Student: The target is a Toprim domain-containing protein from Candidatus Woesearchaeota: MRKIQNIKMFYTQQELLELLNKIKEEDILIIVEGKKDKAALENFEIKNIKILNGKDIWNRCEEIAQNNEEVIILTDFDKKGKELYSKIAKNCEKLGIKVNKIYREQLQKHTKLSHIEGLKTYMENLE

The starting nanobody, numbered sequentially along its chain, is: QVQLQESGGGLVQAGGSLRLSCAASGNISRILSMGWYRQAPGKEREFVAAIIGGTAIEYADSVKGRFTISRDNAKNTVYLQMNSLKPEDTAVYYCASNYGDYWGQGTQVTVSS

The two are predicted to dock like this:
Amino acid sequence: MRKIQNIKMFYTQQELLELLNKIKEEDILIIVEGKKDKAALENFEIKNIKILNGKDIWNRCEEIAQNNEEVIILTDFDKKGKELYSKIAKNCEKLGIKVNKIYREQLQKHTKLSHIEGLKTYMENLE
Amino acid sequence: QVQLQESGGGLVQAGGSLRLSCAASGNISRILSMGWYRQAPGKEREFVAAIIGGTAIEYADSVKGRFTISRDNAKNTVYLQMNSLKPEDTAVYYCASNYGDYWGQGTQVTVSS
């Protein structure tokens, strides 16, 4: 049985902005799928971003491992984005890179965001 | 992996005040927001207040103007200042992180008329 009675379902605009500010402050490398996703995060001054589109994932994660002990993976929340997340996370973990899951999990639980590239428009439409 | 411990509950007369505390320990990196819920006898658990970061605060309508949530990030502790207490505020008050990812054991608040 799902429990949804008194639990907050979706962030307000200010709550989402505070979460994004926390991501900025962590300065942990963020992996996204494409240029539009990177640009969407850069609108919020989040700059430590690498694009990884599913090709040559092992070699890309090896490069990441040289300078990074931890990553945040922000691929889209649709089926395709979840599959890419799993592939990247598996490779990172095999290389000893910690996958920080908290921000993706909270965005998935508490927003209606489906695609990272839509973050600015989604934010602007929140109360 | 995260432990939440409430304190500060008790018996108080209507119109009185109490201050609840919730200290977090364990894997603090898993905590983005903290908040309070309450459950009165025979009722469902309901949202009271939450804080994310230092400034994004939300209250249930029934407590606005009477309760104040605050957070000391250095101590990983959230507070609920409860003023102008009414008998209908009687409940077990639960601390929760991330809108319900982790829960404390609860602290009883009883407001007598």
């Amino acid at each position: 049985m799902r429990k949804i009675q008194n639990i907050k379902m979706f962030y307000t605009q200010q709550e989402l902005l505070e979460l994004l500010n926390k991501i900025k402050e962590e300065d942990i490398l963020i992996i996204v799928e494409g240029k539009k996703d990177k640009a969407a995060l850069e609108n919020f001054e989040i700059k430590n971003i690498k694009i990884l589109n599913g090709k040559d994932i092992w070699n890309r994660c090896e490069e990441i491992a040289q300078n990074n002990e931890e990553v945040i993976i922000l691929t889209d929340f649709d089926k395709k984005g979840k599959e890419l997340y799993s592939k990247i996370a598996k490779n990172c973990e095999k290389l000893g890179i910690k996958v920080n899951k908290i921000y993706r999990e909270q965005l998935q639980k508490h927003t209606k965001l489906s695609h990272i590239e839509g973050l600015k428009t989604y934010m602007e439409n929140l109360e | 992996q995260v432990q939440l411990q409430e304190s500060g509950g008790g018996l108080v007369q209507a119109g009185g005040s109490l201050r609840l505390s919730c200290a977090a320990s364990g894997n603090i990196s898993r905590i983005l927001s903290m908040g309070w819920y309450r459950q009165a006898p025979g009722k469902e658990r309901e949202f009271v207040a939450a804080i994310i970061g230092g400034t994004a605060i939300e209250y249930a309508d029934s407590v606005k103007g009477r309760f104040t949530i605050s957070r000391d990030n250095a101590k990983n502790t959230v507070y609920l200042q409860m003023n102008s207490l009414k008998p209908e505020d009687t409940a077990v008050y639960y601390c929760a992180s991330n809108y319900g990812d982790y829960w404390g054991q609860g602290t009883q608040v009883t407001v007598s008329s």

Tutor: All structures and outcomes here are computed predictions, with no laboratory measurement behind them.

Student: True or false: S29I strengthens binding to the target.

Tutor: False; predicted binding gets much weaker. S29, in the binder's CDR1, only grazes the target's I102, and with isoleucine there the complex has no reliable placement. So faint a contact doesn't explain the drop, though the loop may lack room for a branched side chain. The starting design stays the baseline.

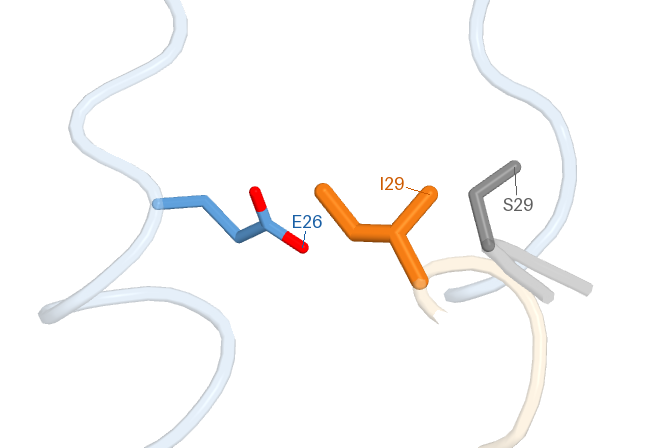
S29I near the target's E26, with the old side chain in gray, the new one in orange and target residues in blue. Here and below, any dashes link polar atoms that lie close in one sampled model; a bond that most other predictions lack is treated as absent in the text.

Student: Weaker or stronger: the binder with R30W?

Tutor: Much weaker, in the prediction. R30, also in CDR1, forms a salt bridge with E105 on a target helix. Tryptophan is bulky and uncharged, so it cannot replace that pairing, and no convincing binding arrangement emerges.

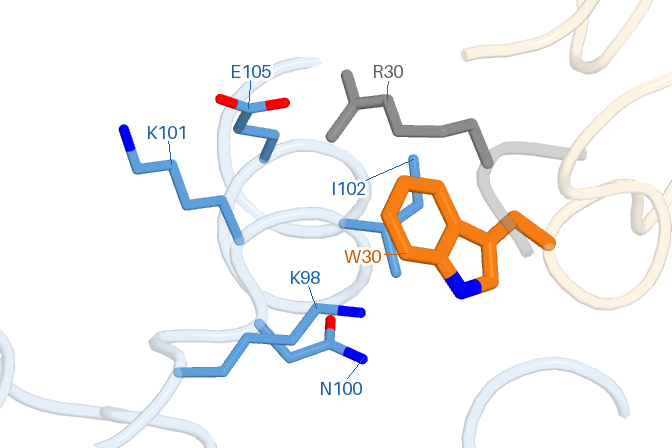
R30W beside the target's K101, I102 and E105.

Student: How do you rate R30S as a modification?

Tutor: Most likely harmful to predicted binding. Serine gives up the E105 salt bridge and merely brushes the target's I102. Elsewhere, the binder's I52 loses the target's E18, and its E58 loses a salt bridge to K8. Since a small replacement suffers too, the missing charge probably matters.

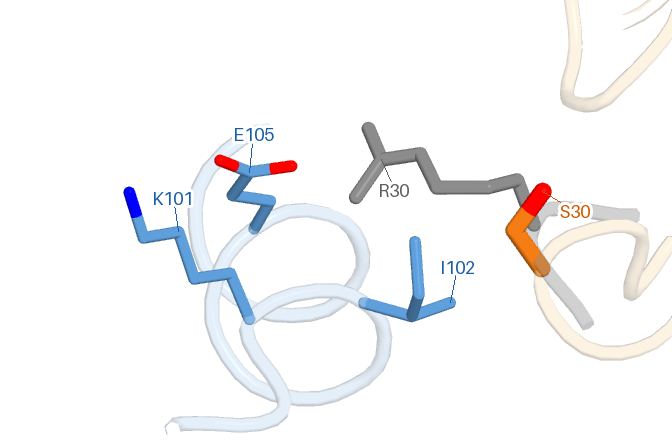
R30S with the target's K101, I102 and E105.

Student: Should I prioritize L32I when choosing which binders to make?

Tutor: Yes; predicted binding rises, and this becomes the baseline. Both side chains at this CDR1 position nestle against the target's L19, K22, I102, Y103 and Q106, a partly hydrophobic patch between helices. Isoleucine branches closer to the backbone and may fit it more snugly. Meanwhile the binder's Y99 trades the target's K8 for M9, and the bridge from E58 to K8 disappears.

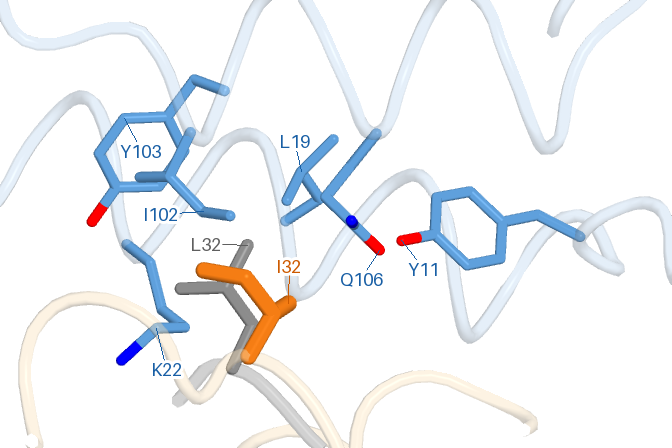
L32I among the target's L19, K22, I102, Y103 and Q106.

Student: True or false: I57P would cost the binder some of its binding.

Tutor: True, the prediction is a loss. Neither residue at this CDR2 position keeps a steady hold on the target, so contacts offer no explanation. Proline restricts the backbone and removes its hydrogen-bond donor, which could disturb neighbors that do reach the target.

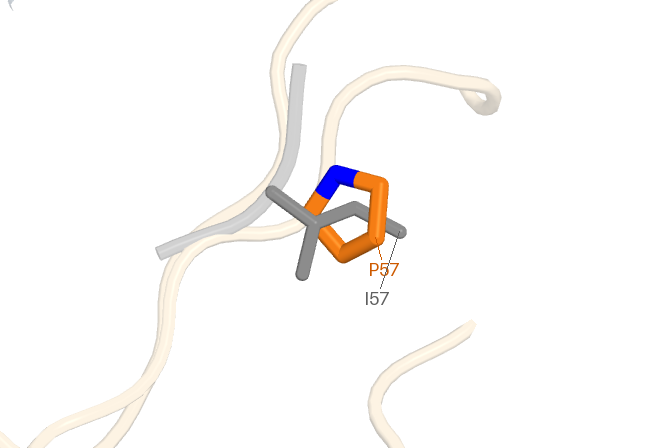
I57P, with no target residue close enough to be drawn.

Student: Is it true that Y99D strengthens binding?

Tutor: No; modelled binding is far weaker. Y99, in CDR3, lies against the target's M9, Y11, E15 and H110 and hydrogen-bonds to E15. Aspartate instead finds hydrogen bonds to Q106 and H110 and a salt bridge to K109, but the binder shifts. Its R30 leaves E105 for the target's E26 and E70, and CDR2 loses contacts with Q14 and E18. The new polar bonds apparently cannot replace a broad aromatic ring.

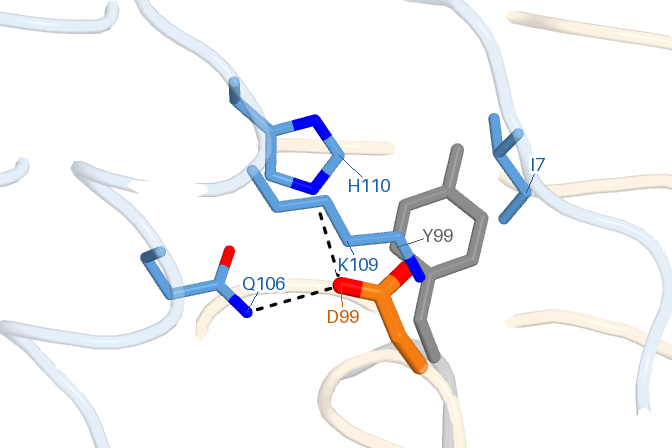
Y99D in superimposed models, with the target's I7, Q106, K109 and H110.

Student: Does E58S make the binder weaker or stronger?

Tutor: Neither; predicted binding is about the same, so the baseline keeps its glutamate. E58, in CDR2, only skims the target's T12 and E15. Serine gains a hydrogen bond to E15, while the binder's Y99 loses its packing against that residue. The changes may offset each other, and the negative charge looks dispensable.

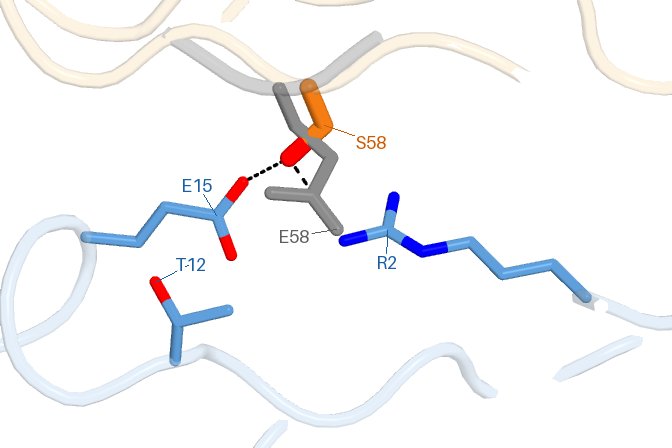
E58S near the target's R2, T12 and E15.

Student: Rate R30P for me.

Tutor: Most likely very harmful: the prediction no longer settles on a bound position. Proline removes the salt bridge to the target's E105, as serine and tryptophan do, and may also distort CDR1.

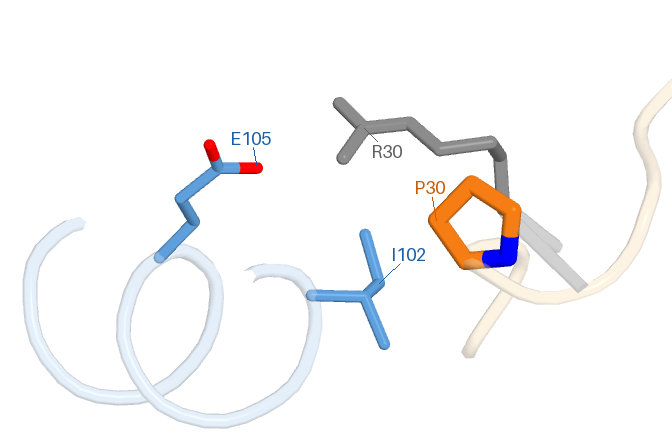
R30P in superimposed models, beside the target's I102 and E105.

Student: Should A56H be a priority?

Tutor: No, deprioritize it; predicted binding falls sharply. The small A56 in CDR2 sits against Q14, E15 and E18 on a target helix. Histidine retains only Q14, which suggests that the loop lies too close to the helix to accommodate a ring.

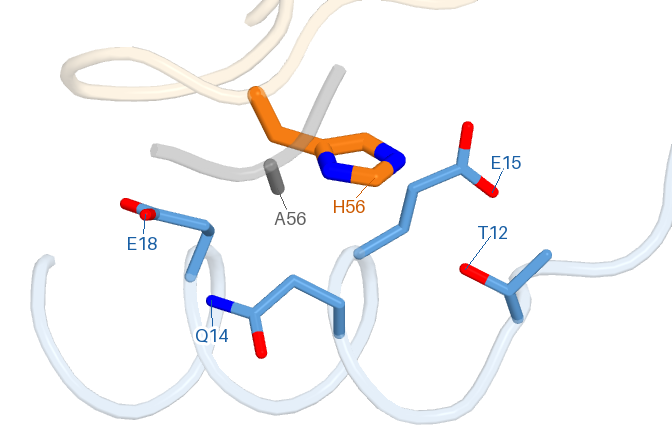
A56H facing the target's Q14, E15 and E18.

Student: True or false: D101Y would cost some binding.

Tutor: True, and the predicted loss is large. The binder's D101, in CDR3, hydrogen-bonds to the target's Q106 and forms a salt bridge with K109. Tyrosine rests against I102 and E105 instead, and the whole binder slides. Its R30 swaps E105 for E26 and E70, I32 loses I102, and I52 loses E18. The aspartate seems to help hold the binder in register.

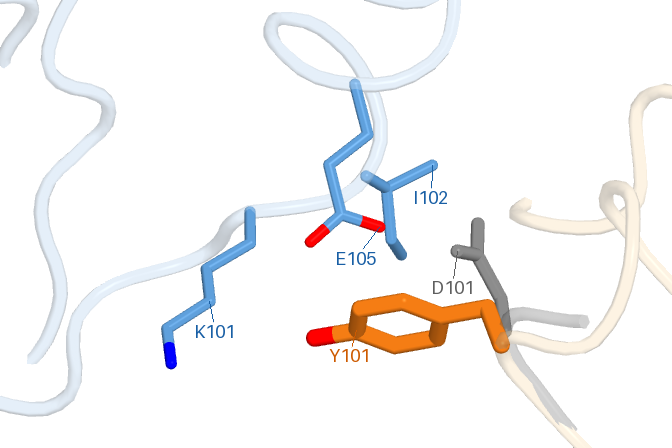
D101Y in superimposed models, with the target's K101, I102 and E105.

Student: True or false: I52L strengthens binding.

Tutor: True, predicted binding improves, making L32I/I52L the baseline. At this CDR2 position, both residues lean on the target's Y11, E15 and E18. Unchanged partners leave the gain unexplained, but leucine's shape may better match the tyrosine ring and the carbon stretches of the glutamates.

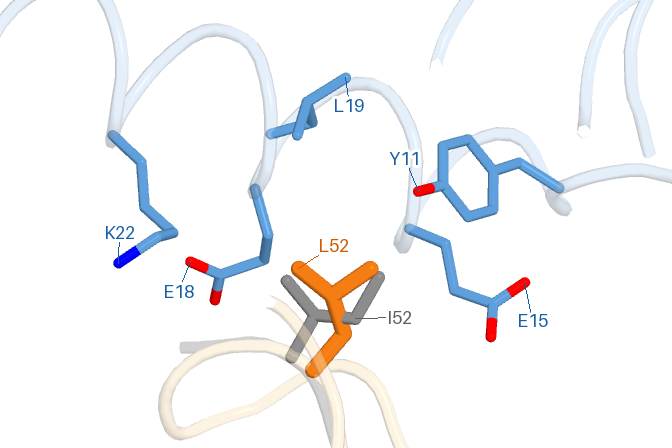
I52L against the target's Y11, E15 and E18.

Student: Weaker or stronger with L52E?

Tutor: Predicted to be far weaker, with no dependable model of the complex. The mutation replaces leucine's hydrophobic contact with Y11 by a negative charge next to the target's E15 and E18. Repulsion and lost packing are both plausible causes.

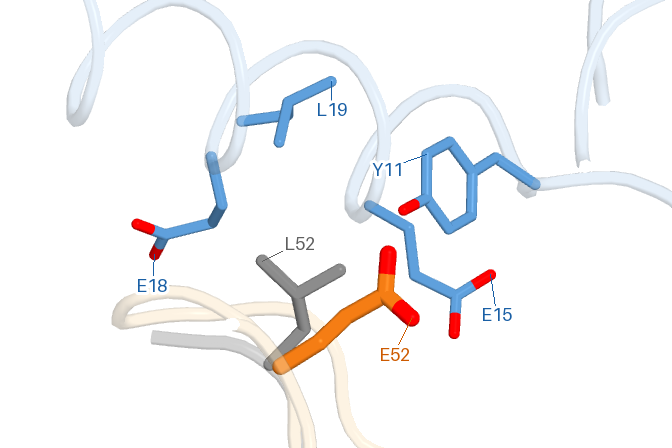
L52E in superimposed models, near the target's Y11, E15, E18 and L19.

Student: How would you rate S29G?

Tutor: Most likely neutral for predicted binding, and it isn't carried forward. Glycine, like serine, has only a glancing contact with the target's I102, though the binder's R30 now rests against I102 too. Taken with S29I, this suggests that position 29 needs to stay small but can spare its hydroxyl.

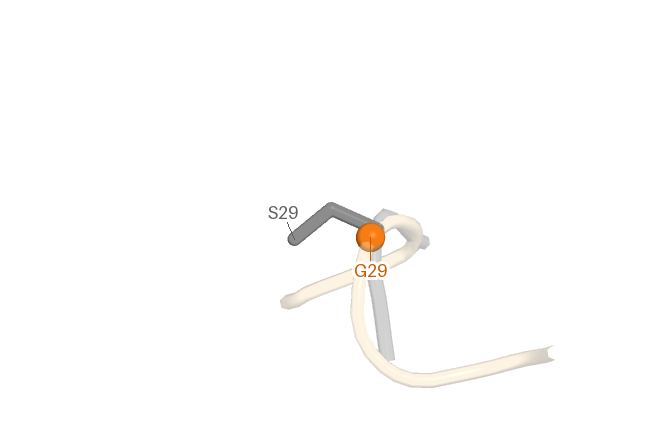
S29G, with no target residue near enough to be shown.

Student: Should I put L52F high on my list?

Tutor: No; binding is expected to fall. Phenylalanine keeps leucine's partners, the target's Y11, E15 and E18. New contacts even appear: the binder's R30 with I102, its Y37 with I7, and a backbone hydrogen bond from A56 to E18. None of this accounts for the loss, though the rigid ring may fit less comfortably than leucine.

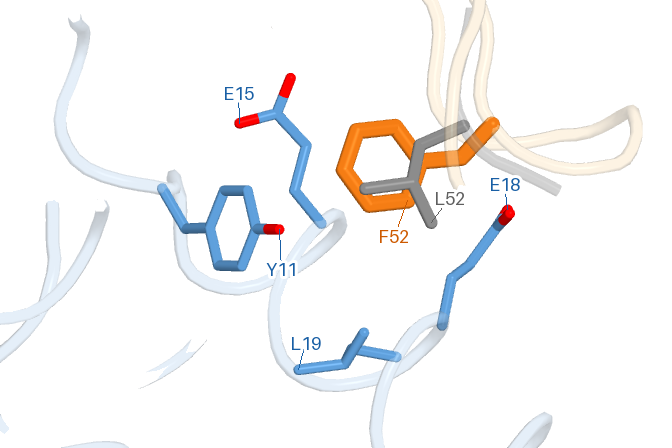
L52F with the target's Y11, E15, E18 and L19.

Student: True or false: D101Y would cost binding on the L32I/I52L baseline.

Tutor: True; the predicted loss is again large. The hydrogen bond to the target's Q106 and the salt bridge to K109 vanish, and the binder adopts a different orientation, with tyrosine against K101 and I102. Leucine at 52 does not appear to make up for the missing aspartate.

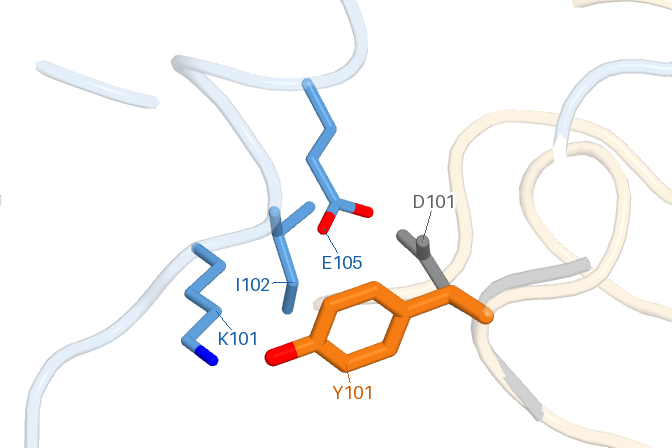
D101Y in superimposed models, beside the target's K101, I102 and E105.

Student: And is it true that A56H strengthens binding on this baseline?

Tutor: False; modelled binding is much weaker here too. Histidine now touches the target's Q14 and E15 and hydrogen-bonds to E15, but lacks alanine's contact with E18. The binder's Y37 gains I7, while T55 loses its backbone hydrogen bond to Q14, I32 loses Q106, and Y99 loses its packing against E15. Crowding by the ring may be unsettling the wider interface.

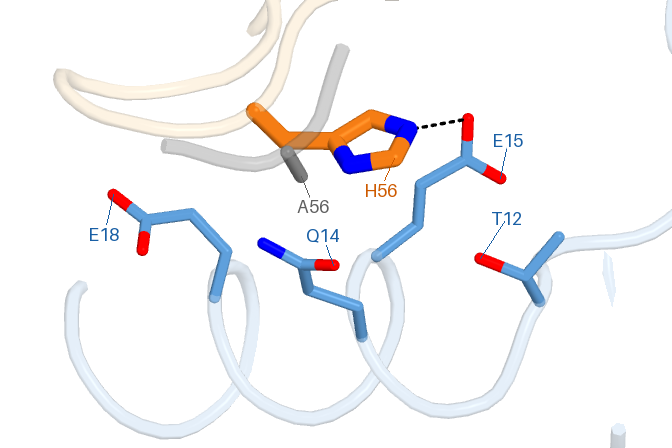
A56H alongside the target's T12, Q14, E15 and E18.

Student: Weaker or stronger: the binder with E58R?

Tutor: Stronger, by prediction, and it joins the baseline. In the preceding baseline, E58 sits close to the like-charged E15 of the target. Arginine turns that into a salt bridge, and it also reaches a target loop, lying along M9 and hydrogen-bonding to the backbone of F10. The binder's Y37 loses contact with I4. Since serine made little difference earlier, the gain probably comes from arginine's new interactions more than from removing the acid.

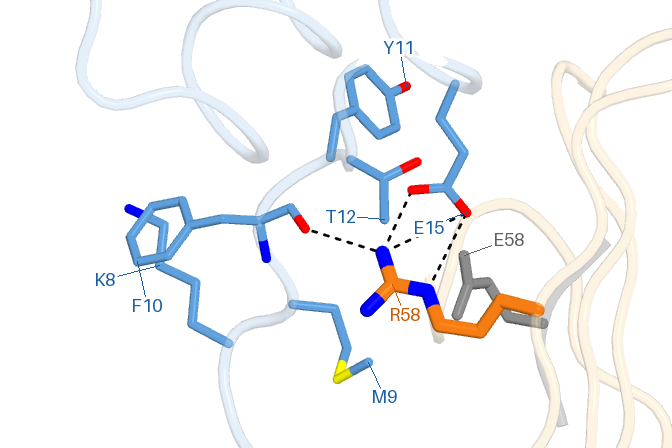
E58R with the target's M9, F10 and E15.

Student: What is your rating of N98D?

Tutor: Most likely harmful, as predicted binding drops. Both residues at this CDR3 position rest against the target's Q106. However, the binder's D101 loses its hydrogen bond to Q106, while its framework R45 picks up I7. A second negative charge close to D101 may upset the local bonding, even though the side chain's shape hardly changes.

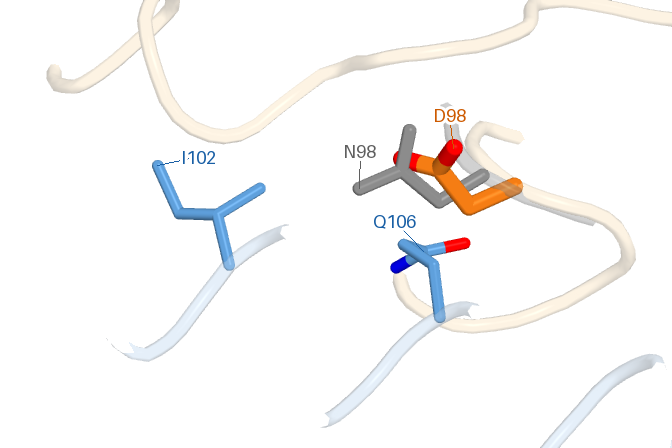
N98D near the target's I102 and Q106.

Student: Should I prioritize I32R?

Tutor: No; predicted binding falls steeply, and no trustworthy bound arrangement remains. I32 tucks against the target's L19, I102, Y103 and Q106. Arginine would push a long, charged side chain into that largely hydrophobic patch, where it is probably both crowded and poorly solvated.

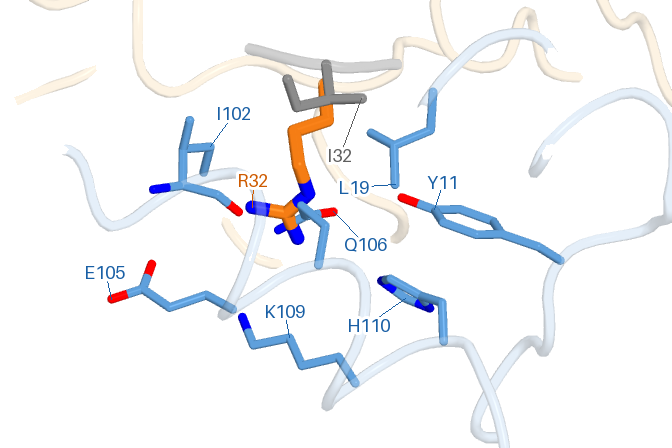
I32R in superimposed models, among the target's L19, I102 and Q106.

Student: Which design comes out best overall?

Tutor: The one carrying L32I/I52L/E58R, which is predicted to bind far better than the start and has a confidently modelled interface. Its sequence is: QVQLQESGGGLVQAGGSLRLSCAASGNISRIISMGWYRQAPGKEREFVAAILGGTAIRYADSVKGRFTISRDNAKNTVYLQMNSLKPEDTAVYYCASNYGDYWGQGTQVTVSS

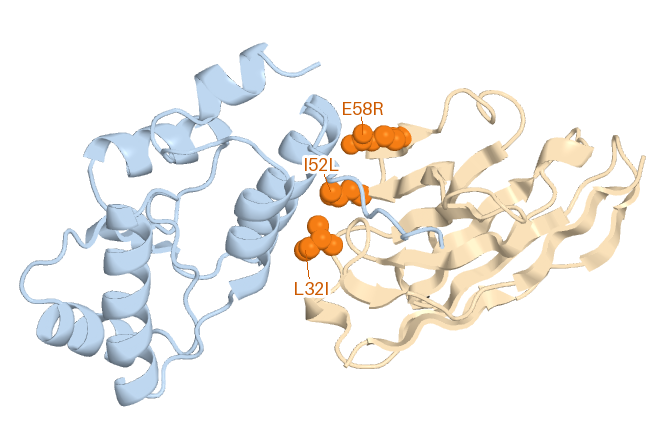
The whole final complex, with the target in pale blue, the binder in pale orange and the side chains that differ from the start as orange spheres.

Student: So what does this target want from a binder?

Tutor: The predictions favor well-fitted hydrophobic side chains flanked by complementary charges. Isoleucine at binder position 32 suits the target's patch around L19, I102 and Y103, and leucine at 52 suits the surface of Y11, E15 and E18. Tyrosine at 99 spans the target's M9, Y11, E15 and H110.

Around these, they favor the binder's R30 paired with the target's E105, R58 with E15, and D101 with K109 and Q106. Neutral N98 also rests on Q106, and T55 hydrogen-bonds to Q14 and E18, although no round tests that threonine. Position 56 does better with a small alanine, and 29 with serine or glycine.

They disfavor charge at the hydrophobic positions 32, 52 and 99, an acid at 98, extra bulk at 29 and 56, an aromatic ring at 52, proline at 57, and giving up either R30 or D101. New contacts alone are a poor guide: the predictions favor them when the rest of the interface stays largely in place.